Interviewer: A tryptophan set among acidic residues marks this site, on a CdiI immunity protein domain-containing protein from Oceanospirillales. The binder is a nanobody, numbered sequentially along its chain.

Target: MIIEEPLGRILDIYCDVNSLDLVNNISENLKGYDEVKLKQQLRDAIENDSISTKSYEIVTGEEYESQEDLKAWFVELWEIIFKTKYSDKL

Starting nanobody: QVQLVETGGGLVQAGGSLRLSCVASGGTFRIYSWGWFRQAPGKERDFVAGITERYGSTYYQDSVKGRFTISRDNAKNTVYLQMNSLKPEDTAVYYCKARASDEDDPYKRYDVWGRGTLVTVSS

The predicted pose of the binder on its target:
Amino acid sequence: MIIEEPLGRILDIYCDVNSLDLVNNISENLKGYDEVKLKQQLRDAIENDSISTKSYEIVTGEEYESQEDLKAWFVELWEIIFKTKYSDKL
Amino acid sequence: QVQLVETGGGLVQAGGSLRLSCVASGGTFRIYSWGWFRQAPGKERDFVAGITERYGSTYYQDSVKGRFTISRDNAKNTVYLQMNSLKPEDTAVYYCKARASDEDDPYKRYDVWGRGTLVTVSS
Repeated sequence: MIIEEPLGRILDIYCDVNSLDLVNNISENLKGYDEVKLKQQLRDAIENDSISTKSYEIVTGEEYESQEDLKAWFVELWEIIFKTKYSDKL
Repeated sequence: QVQLVETGGGLVQAGGSLRLSCVASGGTFRIYSWGWFRQAPGKERDFVAGITERYGSTYYQDSVKGRFTISRDNAKNTVYLQMNSLKPEDTAVYYCKARASDEDDPYKRYDVWGRGTLVTVSS
């Protein structure tokens, strides 16, 4: 399943198994992205499992064995992108 | 190869508290995140709590929110689980998990599990 922009594009460009060294550059390349929507999408992925391990693998090539492992990655990704703690409070 | 060892399990009465610890050791490694999981007899292993290494973001299973607190001490390669207001349904073997990489291959992450520590909550 295709993941909706902007998150889908960020995953495709920066989180692909062949470009993992680019992950730390995401926060400096957010110009032109809808950051409000990006935060909402990532929070939904963390809290509501909106992105399955299958969908993630299709976009990035990275296989996760469980949804909990993928959630842990998304929490880490939040910190990389937004340079702050993730909070489940809106 | 990194290894995880849990301690702090035991028998406690309902309403009581326990603090679990998990220490990582073995070689040169980097930890990206920690998790606690638990497994009651005859059941699948369930997620309990997680914490990131970078900024210490925490997240919890709904049934333990407000009662359990995950924390870490990066200098000691240790993660903790403070369990308060324990209930009989919290009885399980508790497992520590870490997502790590070897220092010379930071792009190849792997999961490692501890051996588990038994927590028994009696009424």

How should we read what follows?

Designer: Every structure and outcome here is a model's prediction, and none is an experimental measurement.

Interviewer: The starting design has no reliable pose, so S33 in its CDR1 has no known partner. Is the interaction likely to be reinforced by S33A?

Designer: No, likely undermined. The pose stays uncertain, so contacts cannot tell us why, though alanine lacks serine's hydrogen-bonding hydroxyl. The starting design remains the incumbent, our best so far.

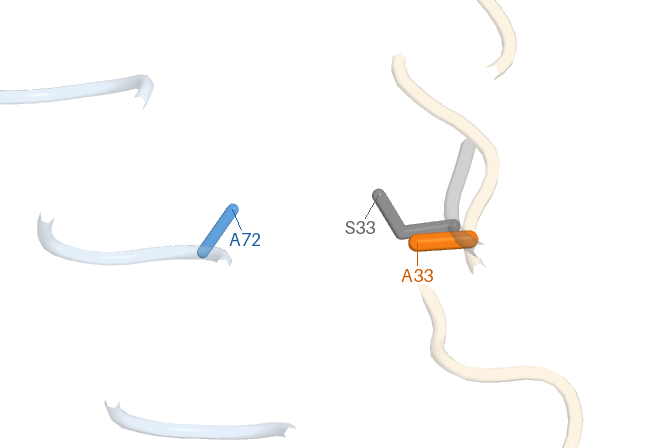
S33A near target A72, with the old side chain in gray, the new one in orange and target residues in blue. Dashes in these pictures mark polar contacts in a single prediction; the text follows the consensus of the predictions, so the two can differ.

Interviewer: The binder's D111, in CDR3, has no assignable contacts either. What happens to affinity with D111N?

Designer: Predicted affinity rises, and this becomes the incumbent. A pose emerges with N111 hydrogen bonding to target D69. Aspartate would probably repel that carboxylate, whereas asparagine is similar in size, neutral and able to donate a hydrogen bond.

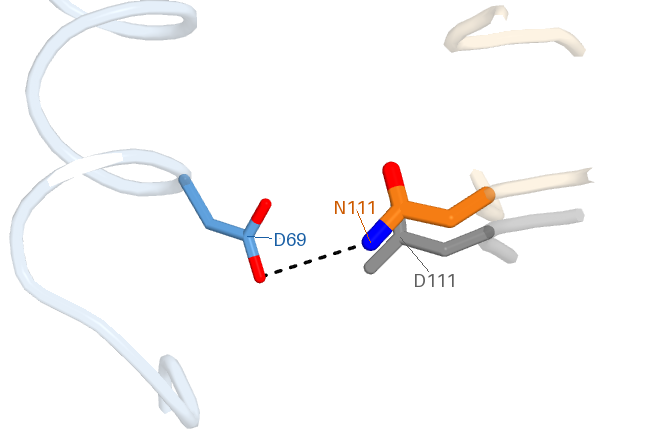
D111N with target D69.

Interviewer: Y107 in CDR3 rests against target L20 and D21. Could Y107H weaken the interaction?

Designer: Yes, it likely does, so tyrosine stays. The pose becomes uncertain. Histidine's smaller, more polar ring may cover the leucine less well.

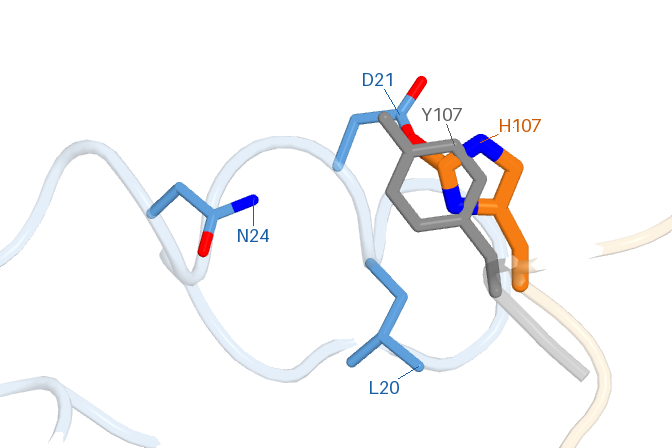
Y107H with target L20, D21 and N24.

Interviewer: Y55 in CDR2 lies against target E79, K83, T84 and K85, and its backbone hydrogen bonds to E79. Is Y55I harmful or helpful?

Designer: Very harmful, by prediction, and no dependable pose remains. Isoleucine is hydrophobic, but its branched shape probably cannot replace a broad ring lying along that lysine-bearing loop.

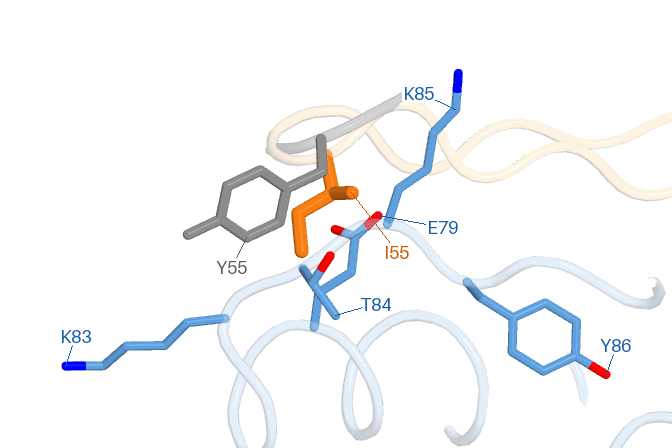
Y55I laid onto the earlier design's pose, with target E79 and K83 through Y86.

Interviewer: Would Y55Q, putting a polar side chain against the same loop, be a gain or a loss?

Designer: A large predicted loss, again without a settled pose. Neither a nonpolar nor a polar replacement holds up, which suggests that the ring itself matters. Y55 stays.

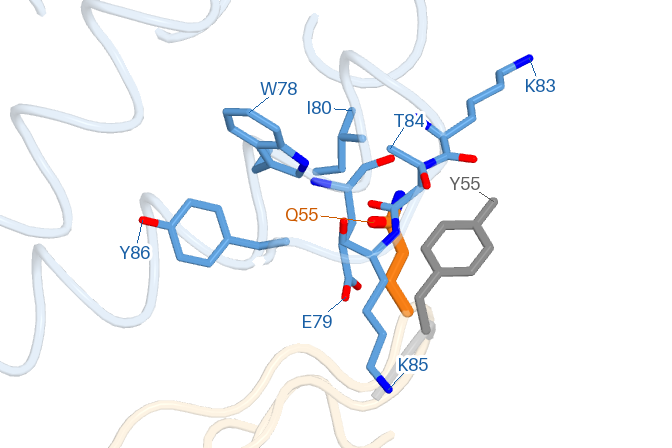
Y55Q laid onto the earlier design's pose, with target W78 through I80 and K83 through Y86.

Interviewer: T52 in CDR2 touches target V75 and E79, and hydrogen bonds to the latter. How should T52K rank against the incumbent?

Designer: Far below it in predicted binding. The model no longer places the binder with confidence. Lysine might seem to suit an acidic helix, but it removes the hydroxyl and is probably too long for this space.

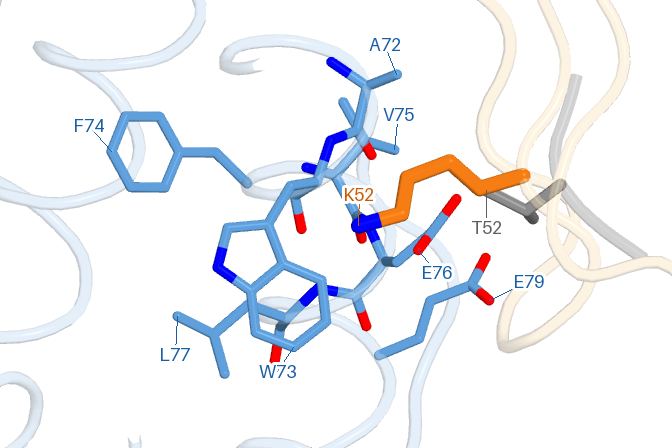
T52K laid onto the earlier design's pose, with target A72 through L77 and E79.

Interviewer: G56, also in CDR2, only grazes target E79 and K85. Is the interaction likely to be reinforced by G56K?

Designer: No, likely undermined severely, with no clear pose left. Such light contacts explain little. The loop may need glycine's backbone freedom to position its neighbours.

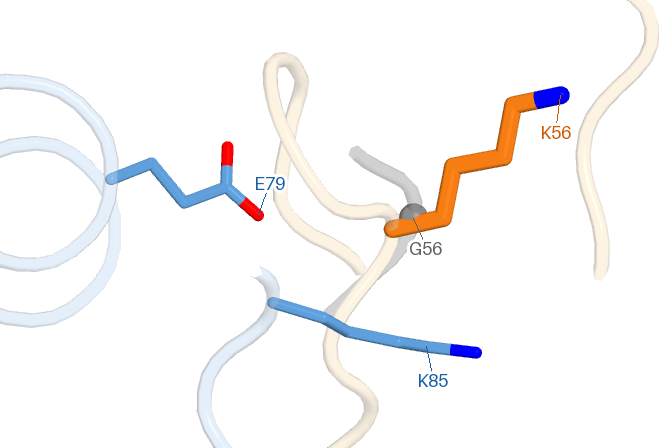
G56K laid onto the earlier design's pose, with target E79 and K85.

Interviewer: What happens to affinity if that glycine gains just a methyl group, in G56A?

Designer: Predicted affinity falls sharply, and the pose is again unresolved. Since even alanine does this, lysine's charge and length are unlikely to be the whole explanation. A turn that needs glycine would fit both results, and G56 stays.

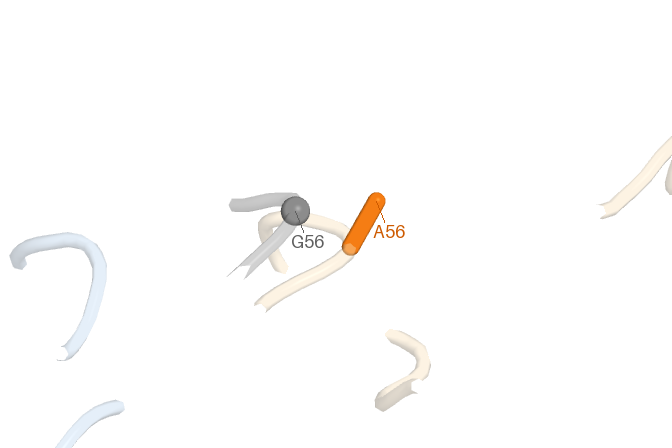
G56A, with no target residue close enough to be drawn.

Interviewer: Next door, the binder's S57 hydrogen bonds to target E79 through both backbone and side chain. It also bonds to the backbone of target Y86 and nestles against that residue. Could S57E weaken the interaction?

Designer: Yes, it likely weakens it greatly. No trustworthy pose survives. Glutamate replaces a compact hydrogen-bond donor with a longer side chain, which may crowd the site as well as repel E79.

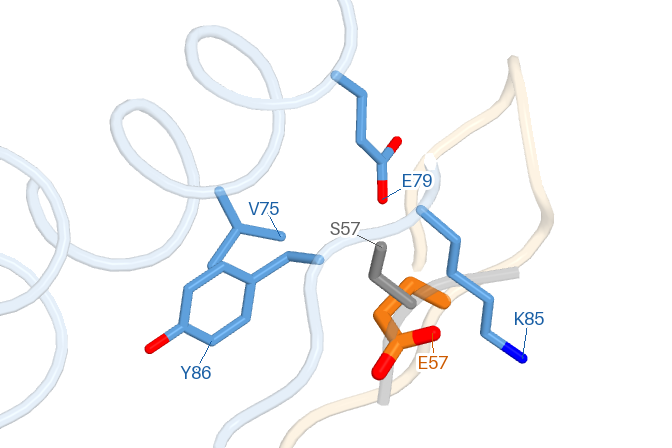
S57E with target V75, E79, K85 and Y86.

Interviewer: And S57Y, at that same junction of E79 and Y86: harmful or helpful?

Designer: Predicted to be very harmful, and the placement is uncertain again. Tyrosine has a hydroxyl, but presumably holds it too far out to make serine's bonds. The incumbent still carries only D111N.

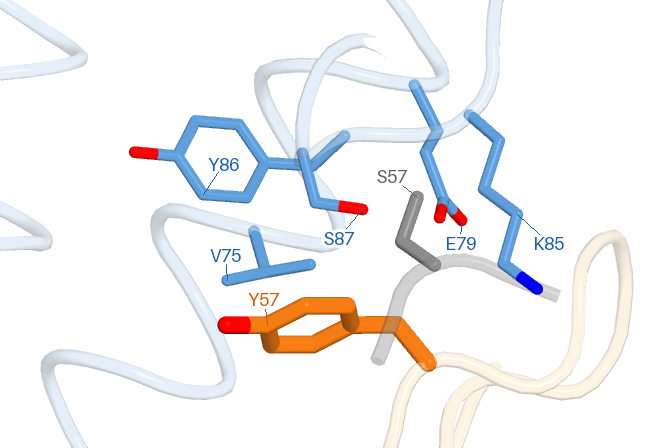
S57Y with target V75, E79, K85, Y86 and S87.

Interviewer: Y32 in CDR1 just brushes target E76. Would Y32N be a gain or a loss?

Designer: A large predicted gain, making Y32N/D111N the incumbent. N32 also only brushes E76, so its own contacts don't explain the result. Elsewhere, the binder's R99 now settles against target W73. Removing the bulky ring may let CDR3 sit better, but that is an inference.

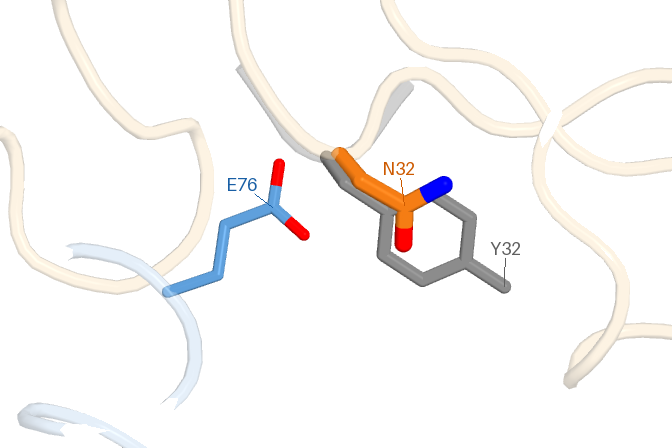
Y32N with target E76.

Interviewer: E103 in CDR3 has no lasting contact with the target. How should E103S rank?

Designer: About level with the incumbent in predicted binding, so it isn't kept. S103 makes no lasting contact either. Removing a negative charge seems to matter little when it doesn't face the acidic surface.

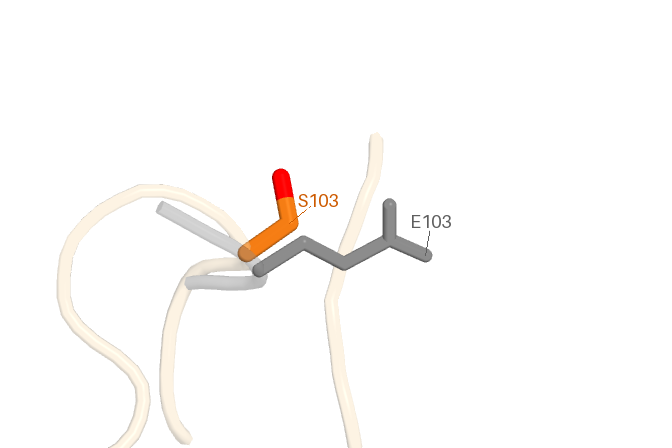
E103S, with no target residue close enough to be drawn.

Interviewer: R99 in CDR3 lies against target W73 and E76, forming a salt bridge with E76. Is the interaction likely to be reinforced by R99S?

Designer: No, likely undermined, so arginine stays. S99 has no steady partner, and the binder's S33 loses its hydrogen bond and packing with E76. The binder's R54 picks up target I80, apparently without compensating. Serine probably lacks both the reach and the charge needed here.

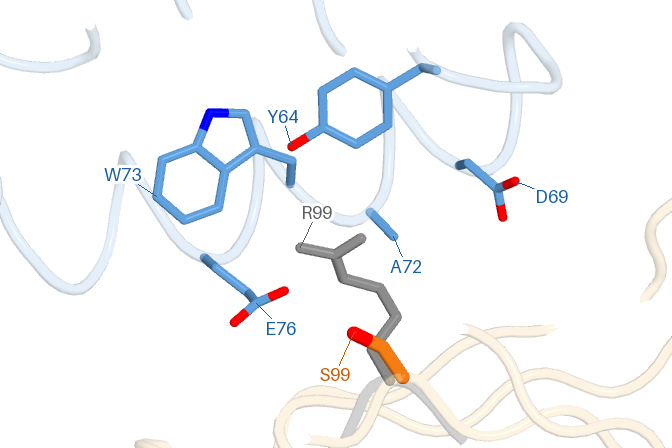
R99S with target Y64, D69, A72, W73 and E76.

Interviewer: Y59 in CDR2 sits against target K71 and V75. What happens to affinity with Y59W?

Designer: Predicted affinity rises, and the substitution joins the incumbent. W59 keeps both contacts and adds target A72. The larger ring probably covers more of the nonpolar patch formed by alanine, valine and lysine's carbon chain.

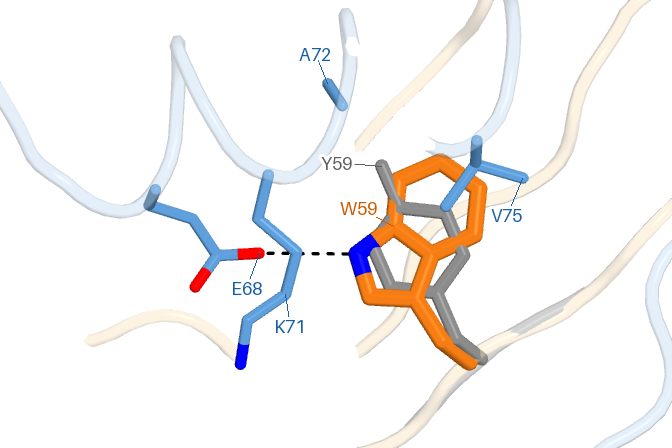
Y59W with target E68, K71, A72 and V75.

Interviewer: Back at the binder's R99, with its contacts to W73 and E76, could R99L weaken the interaction?

Designer: Yes, it likely does, and it is dropped. L99 makes no steady contact, and S33 again loses its bond to E76, while R54 gains contact with target E79. Hydrophobic bulk alone seems insufficient. Both replacements suggest a need for a long, positive side chain that can run past the tryptophan to the glutamate.

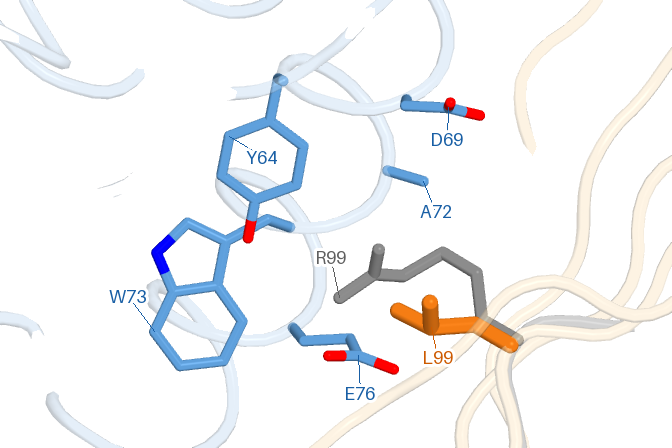
R99L with target Y64, D69, A72, W73 and E76.

Interviewer: The binder's Y55 still bonds to E79 and lies along K83 through K85. Is Y55G harmful or helpful?

Designer: Harmful, by prediction, so tyrosine stays. G55 keeps the backbone bond to E79 but loses the ring's packing. On the binder, S33 lets go of E76, R99 loses W73 and touches D69, and R54 meets E79 and I80. This again points to the ring as an anchor. The drop is milder than with isoleucine or glutamine, but the incumbent has changed since then, so glycine isn't necessarily better tolerated.

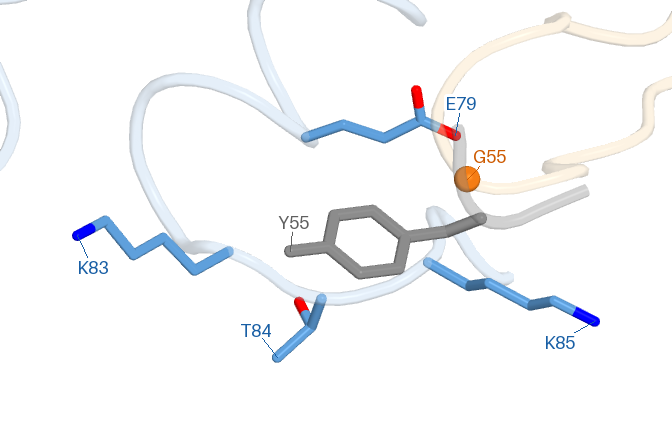
Y55G with target E79, K83, T84 and K85.

Interviewer: Would S57R be a gain or a loss, given serine's bonds to target E79 and Y86?

Designer: A large predicted loss, leaving no reliable pose, so serine stays. Even a charge complementary to E79 doesn't help. Acidic, aromatic and basic replacements all fare badly, which suggests that small size and a precisely placed hydroxyl matter most.

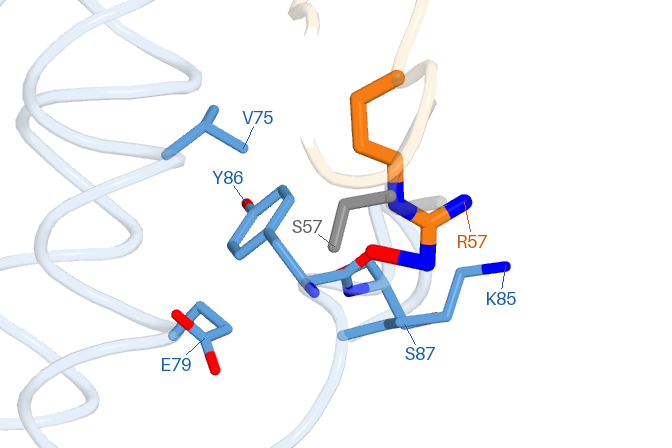
S57R with target V75, E79, K85, Y86 and S87.

Interviewer: Which design comes out best overall?

Designer: Y32N/Y59W/D111N, which ranks far above the start in predicted binding and has a confidently modelled interface.

Its sequence: QVQLVETGGGLVQAGGSLRLSCVASGGTFRINSWGWFRQAPGKERDFVAGITERYGSTWYQDSVKGRFTISRDNAKNTVYLQMNSLKPEDTAVYYCKARASDEDDPYKRYNVWGRGTLVTVSS

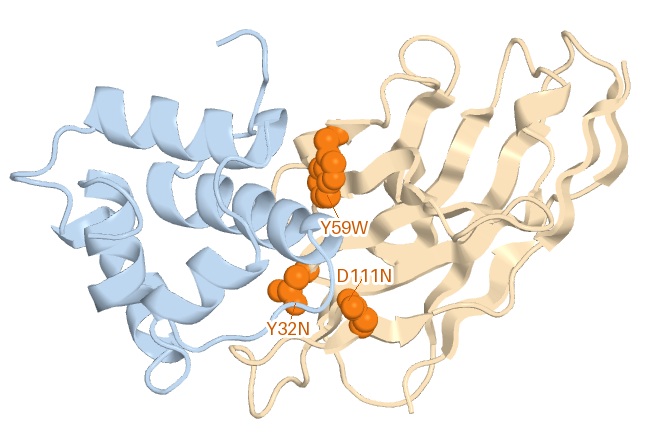
The final complex, with the target in pale blue, the binder in pale orange and the side chains that differ from the start as orange spheres.

Interviewer: So what does this target want from a binder?

Designer: The predictions favor a close fit to its acidic helix. Around target E79, they favor small hydroxyl side chains at binder positions 52 and 57, glycine at 56, and tyrosine at 55 to cover the adjoining loop. Tryptophan at 59 suits the patch at target K71, A72 and V75, and tyrosine at 107 suits target L20 and D21.

Target E76 takes a hydrogen bond from the binder's S33 and salt bridges from R99 and R109, which both lean on target W73. Target D69 pairs with the binder's K97 and neutral N111, while framework F37 and F47 meet target E68. The roles of F37, F47, K97 and R109 rest on modelled contacts alone.

The predictions argue against aspartate at binder position 111, prefer asparagine to tyrosine at 32, and penalize trimming R99, Y55 or Y107. They also argue against larger side chains at 52, 56 or 57, even positive ones. Positive charge appears useful on this acidic surface only where there is room for it.